Engineer: The target is a formate dehydrogenase from Gammaproteobacteria, or possibly one domain of it, and the binder is a nanobody.

Target sequence: MSDDRLKYVVDMANQIALNLLHGKEQQQCVTEISHHINRFWAPSMRAQLAEAANNDNYQLEGMVILALREIKITAEN

Starting nanobody: QLQLVESGGGLVQAGGSMRLSCAASRNIIANNMGWHRQAPGKQRELVAKIAILGTTYADSVKGRFTISRDNTKNTVYLQMNSLKVEDTAVYYCAAFDQTSGEKYWGQGTQVTVSS

Here is the predicted structure of the unmutated complex.
């Protein structure tokens, strides 16, 4: 309906991962994703990404999935 | 391809405990893993899910069942305590691969709770 409110943050996170430079080690890429999101995304957007990761309706790039462990997420149900 | 193999089911008296295991054929770190069950004549229902950042339980099992995972062994567990006759069902392990969008199921294991 009106309400794929998580799609926007999913698409943005995946775009960050897809734009990564070749030749970097995996952990470096993961840290770049998490650092960008922690620095530039609003807390509500970070919470929305975490919600999407717990939801079987969204696909996430592998680097985004790994980066989720380093993203600062406010604990809300 | 991801293969899931459940074990640990069987017959148990009401009030007893049982632990189900689900062995995955490959690394499951990027997967949301879960247990579903289907009682005779009923639709399959989610029992517990362990996602990347959290867990979810059906209301009927909260406080009695605990899902956990060991990514080094590619294994997911369901600890079932205070079992009730109503918990009798075939229990299925499920995986959702967030990178591919594909969902995988195990063969199921029978849990029978006798009064």
């Amino acid at each position: 309906m009106s309400d794929d409110r998580l799609k926007y943050v999913v698409d943005m996170a995946n775009q960050i991962a897809l734009n990564l430079l070749h030749g970097k080690e995996q952990q470096q890429c993961v840290t770049e994703i998490s650092h960008h999101i922690n620095r530039f995304w609003a807390p509500s957007m970070r919470a929305q990404l975490a919600e999407a990761a717990n939801n079987d309706n969204y696909q996430l790039e592998g680097m985004v999935i790994l980066a989720l462990r380093e993203i600062k997420i406010t604990a809300e149900n | 391809q991801l293969q899931l193999v459940e074990s640990g089911g069987g017959l148990v008296q009401a009030g007893g405990s049982m632990r189900l295991s689900c062995a995955a054929s490959r690394n499951i770190i990027a997967n949301n893993m879960g247990w579903h069950r289907q009682a005779p004549g009923k639709q399959r229902e989610l029992v517990a899910k362990i996602a990347i950042l959290g867990t979810t339980y059906a209301d009927s099992v909260k406080g009695r069942f605990t899902i956990s995972r060991d990514n080094t062994k590619n294994t997911v567990y369901l600890q079932m305590n205070s079992l009730k006759v109503e918990d009798t069902a075939v229990y299925y392990c499920a995986a959702f691969d967030q990178t591919s969008g594909e969902k995988y199921w195990g063969q199921g294991t029978q849990v029978t709770v006798s009064s």

What is the site like?

Analyst: It consists of helices and loops, roughly from target A50 to I73. Numbering is sequential along each chain, with no antibody scheme. Every structure, and every verdict on whether binding rises, falls or holds, is computed rather than measured. Each candidate is compared with the baseline, the best design so far.

Engineer: Is weaker binding expected from T to V at position 99, in the binder's CDR3?

Analyst: The start has no reliable pose, so T99's contacts are unknown. No, better binding is predicted, and this becomes the baseline. The V99 backbone hydrogen-bonds to target Q59, which doesn't itself explain the preference for valine.

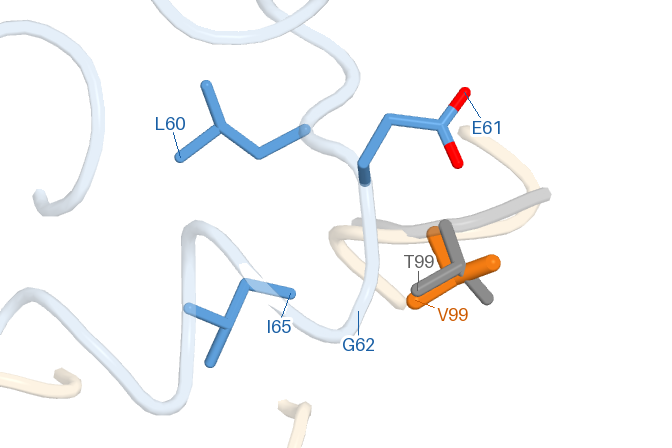
T to V at position 99, with the old side chain gray, the new one orange, and target L60, E61, G62 and I65 blue. Each close-up shows one of several predicted models, with close polar atoms joined by dashes; only those that persist from model to model count as bonds in the text.

Engineer: Is binding lost with K to R at position 49, in CDR2?

Analyst: K49 forms a salt bridge with target D56 and hydrogen-bonds to the backbone of target N54. Yes, predicted binding declines. Arginine keeps both interactions, but binder F96 loses contact with target Y58, so the bulkier tip may disturb nearby packing.

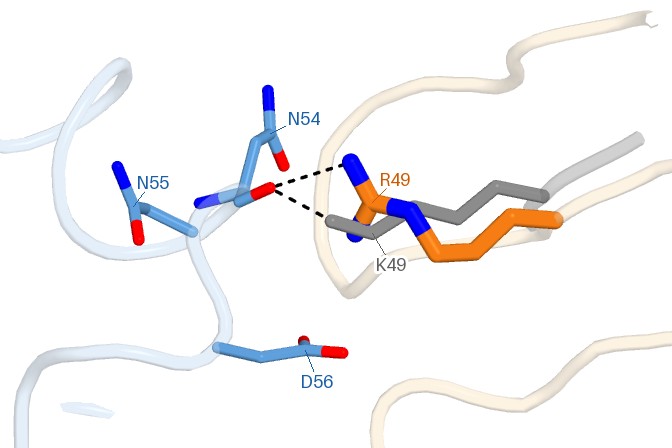
K to R at position 49, beside target N54, N55 and D56.

Engineer: Does Y in place of that same K at position 49 compromise binding?

Analyst: Yes, severely, in the prediction. No dependable pose emerges, plausibly because tyrosine has no positive charge to pair with target D56.

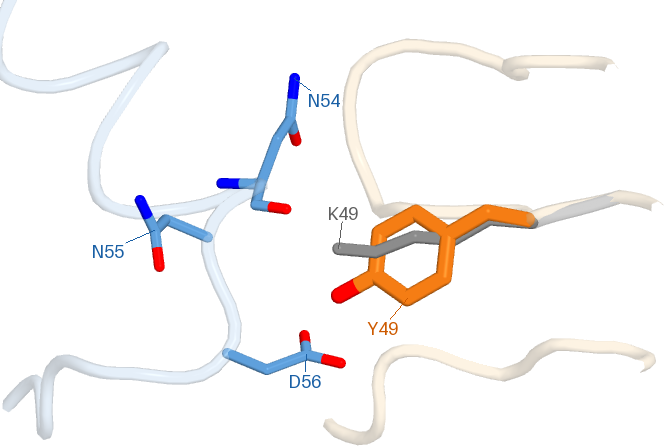
K to Y at position 49, overlaid on the earlier pose near target N54, N55 and D56.

Engineer: Could K to L at position 49 boost affinity?

Analyst: No, it is predicted to reduce binding greatly, so K49 stays. The binder's placement becomes uncertain. Leucine can supply neither the salt bridge nor the hydrogen bond, and together these replacements suggest a need for a slender, positive side chain.

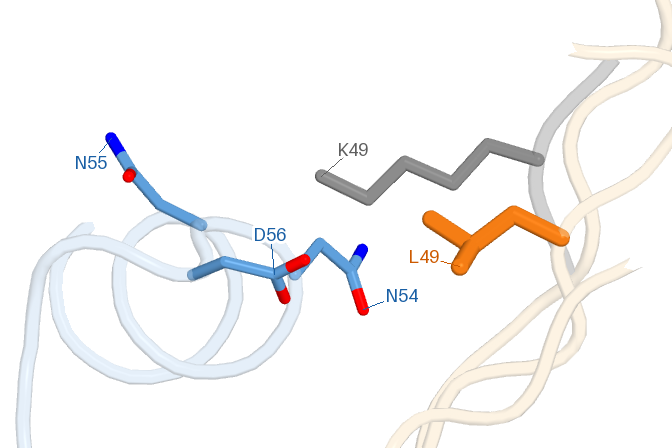
K to L at position 49, with target N54, N55 and D56.

Engineer: How would F to I at position 96, in CDR3, change engagement?

Analyst: F96 rests against target D56 and Y58. Modelled engagement weakens sharply, and no convincing pose remains. Isoleucine branches right beside the backbone, which may fit poorly here.

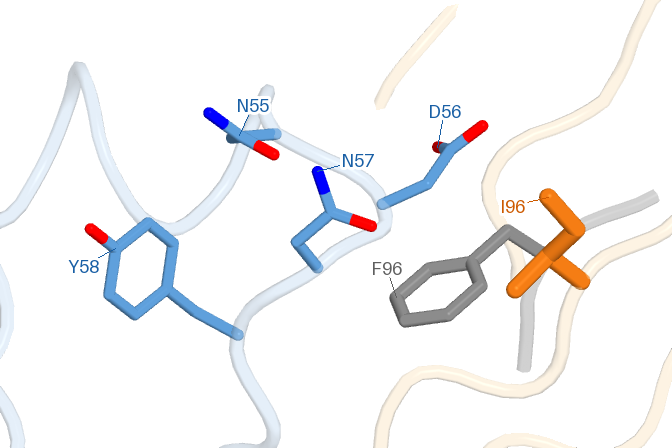
F to I at position 96, near target N55 through Y58.

Engineer: Describe how the candidate with A to Y at position 30, in CDR1, binds.

Analyst: A30 only grazes target I65. The candidate is predicted to bind more tightly and becomes the baseline. Y30 lies against target G62, I65 and L66, while binder I52 gains contact with target L68. The ring probably covers a hydrophobic helix surface that alanine cannot span.

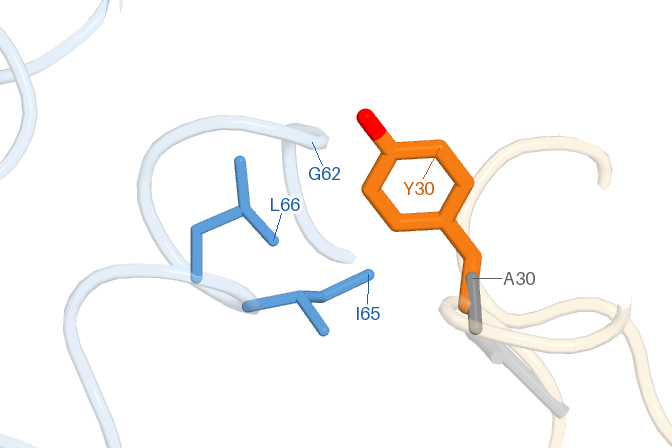
A to Y at position 30, with target G62, I65 and L66.

Engineer: Is poorer binding expected from Q to K at position 98, in CDR3?

Analyst: Q98 touches target A53, hydrogen-bonds to its backbone, and pairs backbone to backbone with target L60. No, much better binding is expected, and K98 is carried forward. It keeps those contacts, touches target I65, and adds hydrogen bonds to the backbones of target A52, N55 and Y58. Its ammonium group probably suits a cluster of carbonyl oxygens where the helix gives way to a loop.

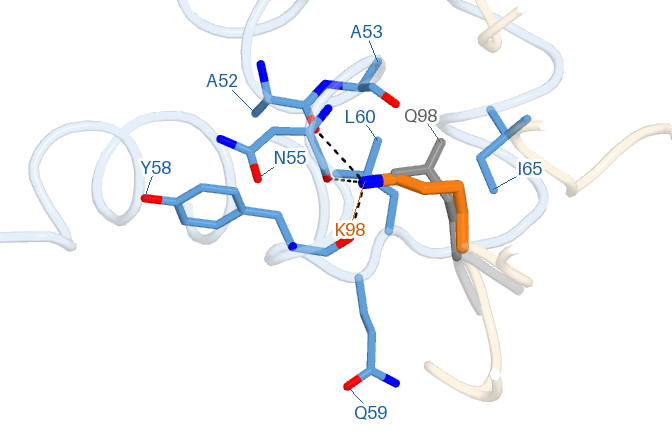
Q to K at position 98, among target A52, A53, N55, Y58, L60 and I65.

Engineer: Is binding lost with Y to N at position 30?

Analyst: Y30 covers target G62, I65 and L66. Yes, computed binding declines. Asparagine reaches only I65, which supports the idea that this patch rewards a broad side chain.

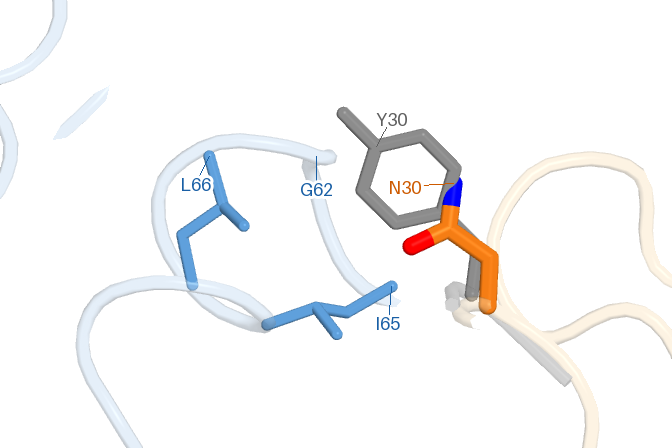
Y to N at position 30, beside target G62, I65 and L66.

Engineer: Does N to Y at position 31, together with K to M at position 98, compromise binding?

Analyst: Binder N31 has no stable target contact, while K98 holds its hydrogen-bond network. Yes, the pair is predicted to compromise it. Y31 finds no steady partner either. M98 touches target A53, L60 and I65 and keeps the backbone pairing, but lacks the side-chain hydrogen bonds. Binder L53 also loses its bond to target N54. Those losses may be responsible, though neither replacement is isolated.

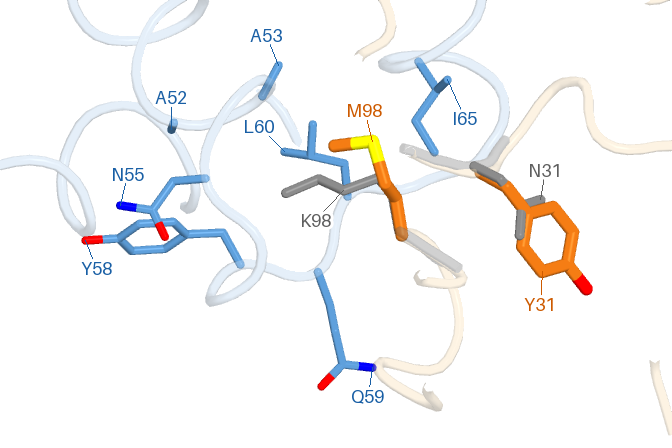
K to M at position 98 and N to Y at position 31, with target A53, L60, I65 and their neighbours.

Engineer: Could I to R at position 52, in CDR2, boost affinity?

Analyst: I52 sits against target I65. No, binding is expected to fall steeply. The candidate has no trustworthy pose, perhaps because a long, charged side chain is costly to bury against this nonpolar surface.

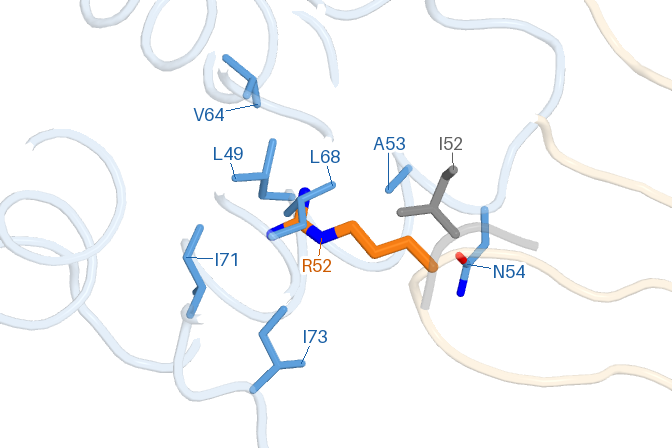
I to R at position 52, overlaid on the earlier pose near target L49, A53, V64 and L68.

Engineer: How would K to P at position 98 change engagement?

Analyst: K98 bonds to the target backbone at A52, A53, N55, Y58 and L60. Predicted engagement weakens greatly. In the model, proline retains only the L60 backbone bond and contact with target I65, and binder Y30 loses target G62. This points to the lysine side chain as an anchor, although proline's rigidity may also hurt.

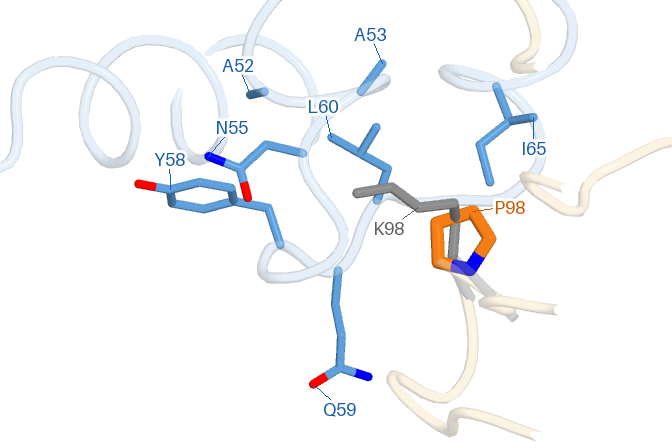
K to P at position 98, among target A52, A53, N55, Y58, L60 and I65.

Engineer: Describe binding with N to G at position 32, in CDR1.

Analyst: N32 hydrogen-bonds to target D56 and the backbone of target A53. The candidate is modelled as binding far more weakly than the baseline. Glycine makes no lasting contact, so the amide's link between helix and loop appears important.

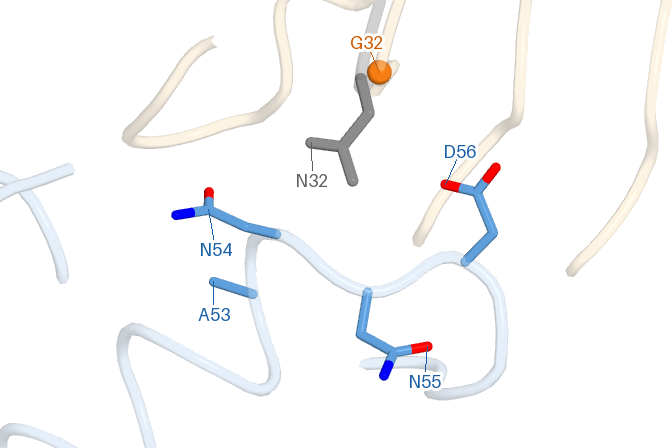
N to G at position 32, near target A53 through D56.

Engineer: Would weaker binding be expected from I to L at position 52 plus F to L at position 96?

Analyst: In this baseline, I52 touches target I65 and F96 touches target D56. No, better binding is predicted, and both replacements are kept. L52 meets target A53, I65 and L68, and L96 stays on D56, although binder K98 loses contact with I65. The wider packing at 52 may explain the gain, but this pair alone cannot establish that.

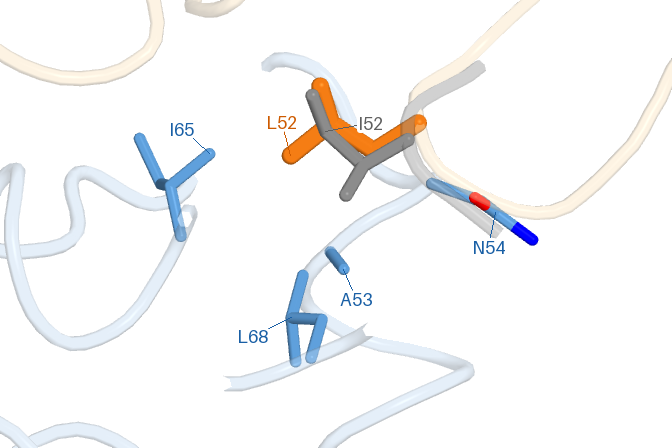
I to L at position 52, with target A53, N54, I65 and L68.

Engineer: Is binding lost with S to G at position 100, in CDR3?

Analyst: S100 just brushes target Q59. Yes, predicted binding drops sharply, with no settled pose. So faint a contact doesn't explain that, but glycine may make the loop too flexible.

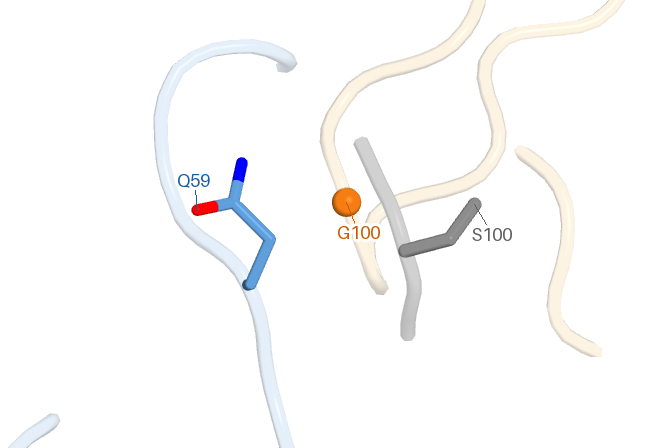
S to G at position 100, overlaid on the earlier pose beside target Q59.

Engineer: Does the reversal, L to F at position 96, compromise binding?

Analyst: L96 leans on target D56. No, computed binding roughly matches the baseline, which keeps L96. Phenylalanine also touches D56, and binder K98 gains packing against target L60. The earlier paired gain therefore seems to come from binder L52.

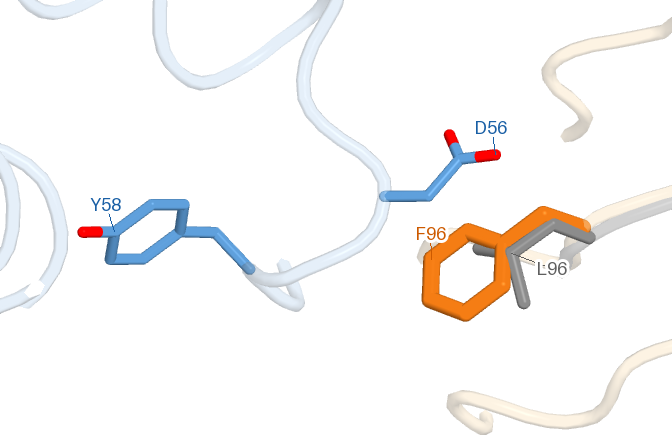
L to F at position 96, near target D56 and Y58.

Engineer: Could L to I at position 53, in CDR2, boost affinity?

Analyst: Binder L53 nestles against target A50, A53 and L68, and its backbone hydrogen-bonds to target N54. No, it is expected to reduce binding greatly. Isoleucine keeps the packing partners but loses the hydrogen bond, perhaps because its branching shifts the backbone.

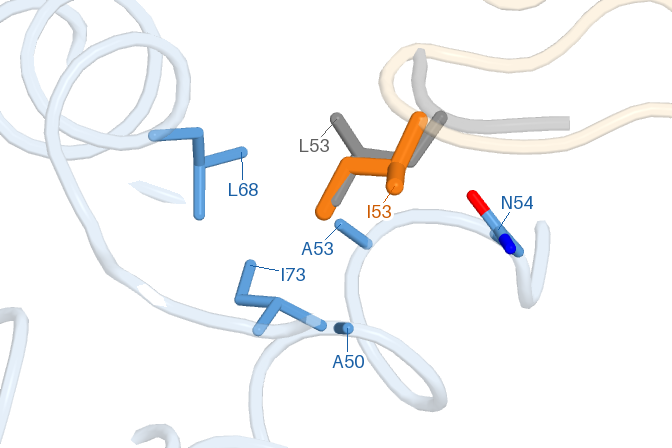
L to I at position 53, among target A50, A53, N54, L68 and I73.

Engineer: How would G to P at position 101, in CDR3, change engagement?

Analyst: G101 has only a glancing contact with target Q59. Modelled engagement becomes far weaker, and the binder cannot be placed reliably. The contacts offer little explanation, though proline may forbid a loop shape that glycine allows.

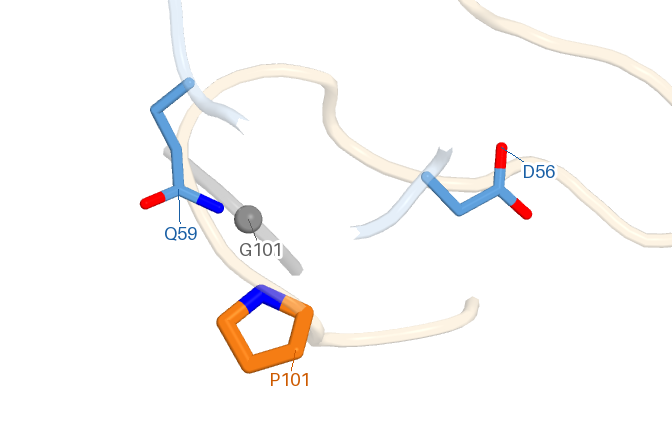
G to P at position 101, overlaid on the earlier pose near target D56 and Q59.

Engineer: Describe binding with Y to S at position 30 and L to T at position 53.

Analyst: Y30 covers target G62, I65 and L66, while L53 contacts target A50, A53, N54 and L68. Predicted binding is far weaker than the baseline's. S30 scarcely reaches I65. T53 loses contact with target A53 but adds hydrogen bonds to target N54 and the A50 backbone. These apparently cannot repay the lost hydrophobic packing, though each replacement's share is unknown.

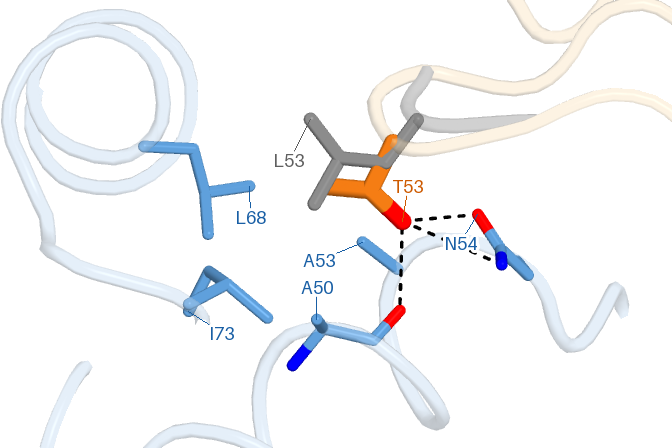
L to T at position 53, with target A50, A53, N54, L68 and I73.

Engineer: Is weaker binding predicted for S to N at position 100?

Analyst: S100 lightly touches target Q59. No, comparable binding is expected, and the baseline stays. Asparagine skims Q59 in the same way, consistent with this position mattering more for loop shape than for contact.

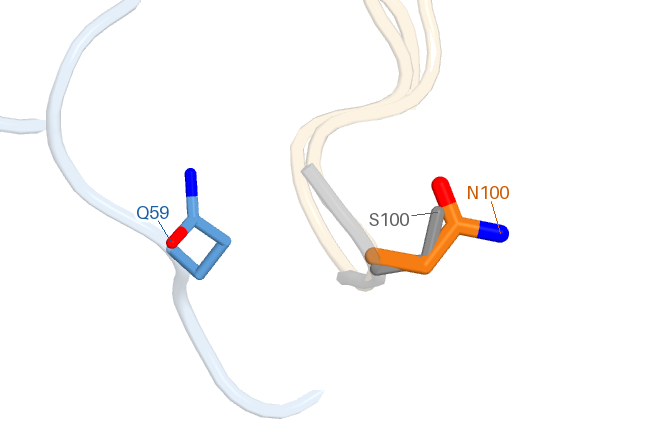
S to N at position 100, beside target Q59.

Engineer: Which design comes out best overall?

Analyst: The one carrying Y30, L52, L96, K98 and V99. It is predicted to bind far better than the start, with a confidently modelled interface.

Its sequence: QLQLVESGGGLVQAGGSMRLSCAASRNIIYNNMGWHRQAPGKQRELVAKIALLGTTYADSVKGRFTISRDNTKNTVYLQMNSLKVEDTAVYYCAALDKVSGEKYWGQGTQVTVSS

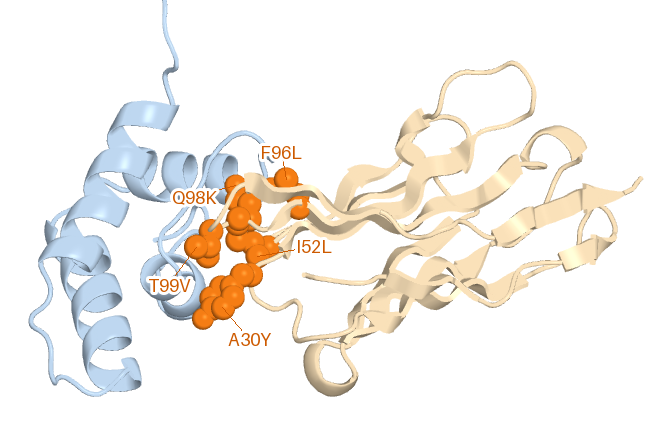
The whole final complex, with the target pale blue, the binder pale orange, and side chains that differ from the start as orange spheres.

Engineer: What does this target want from a binder?

Analyst: The predictions favor polar anchors beside hydrophobic packing. Binder K98 bonds to the target backbone at A52, A53, N55 and Y58, while binder K49 and N32 hold target D56 and the nearby backbone. On the helices, they favor a broad aromatic side chain at binder position 30, covering target G62, I65 and L66, and leucines at 52 and 53, meeting target A53 and L68. Binder position 96 accepts leucine or phenylalanine, 99 does better with valine than threonine, and 100 accepts serine or asparagine.

They disfavor replacing either lysine, even with arginine at 49, as well as shrinking position 30 or putting arginine at 52. Glycine at 32 or 100 and proline at 101 also fare poorly. Shape appears to matter even among similar hydrophobic residues, since the predictions lean against isoleucine at 52, 53 and 96, all positions where leucine fits.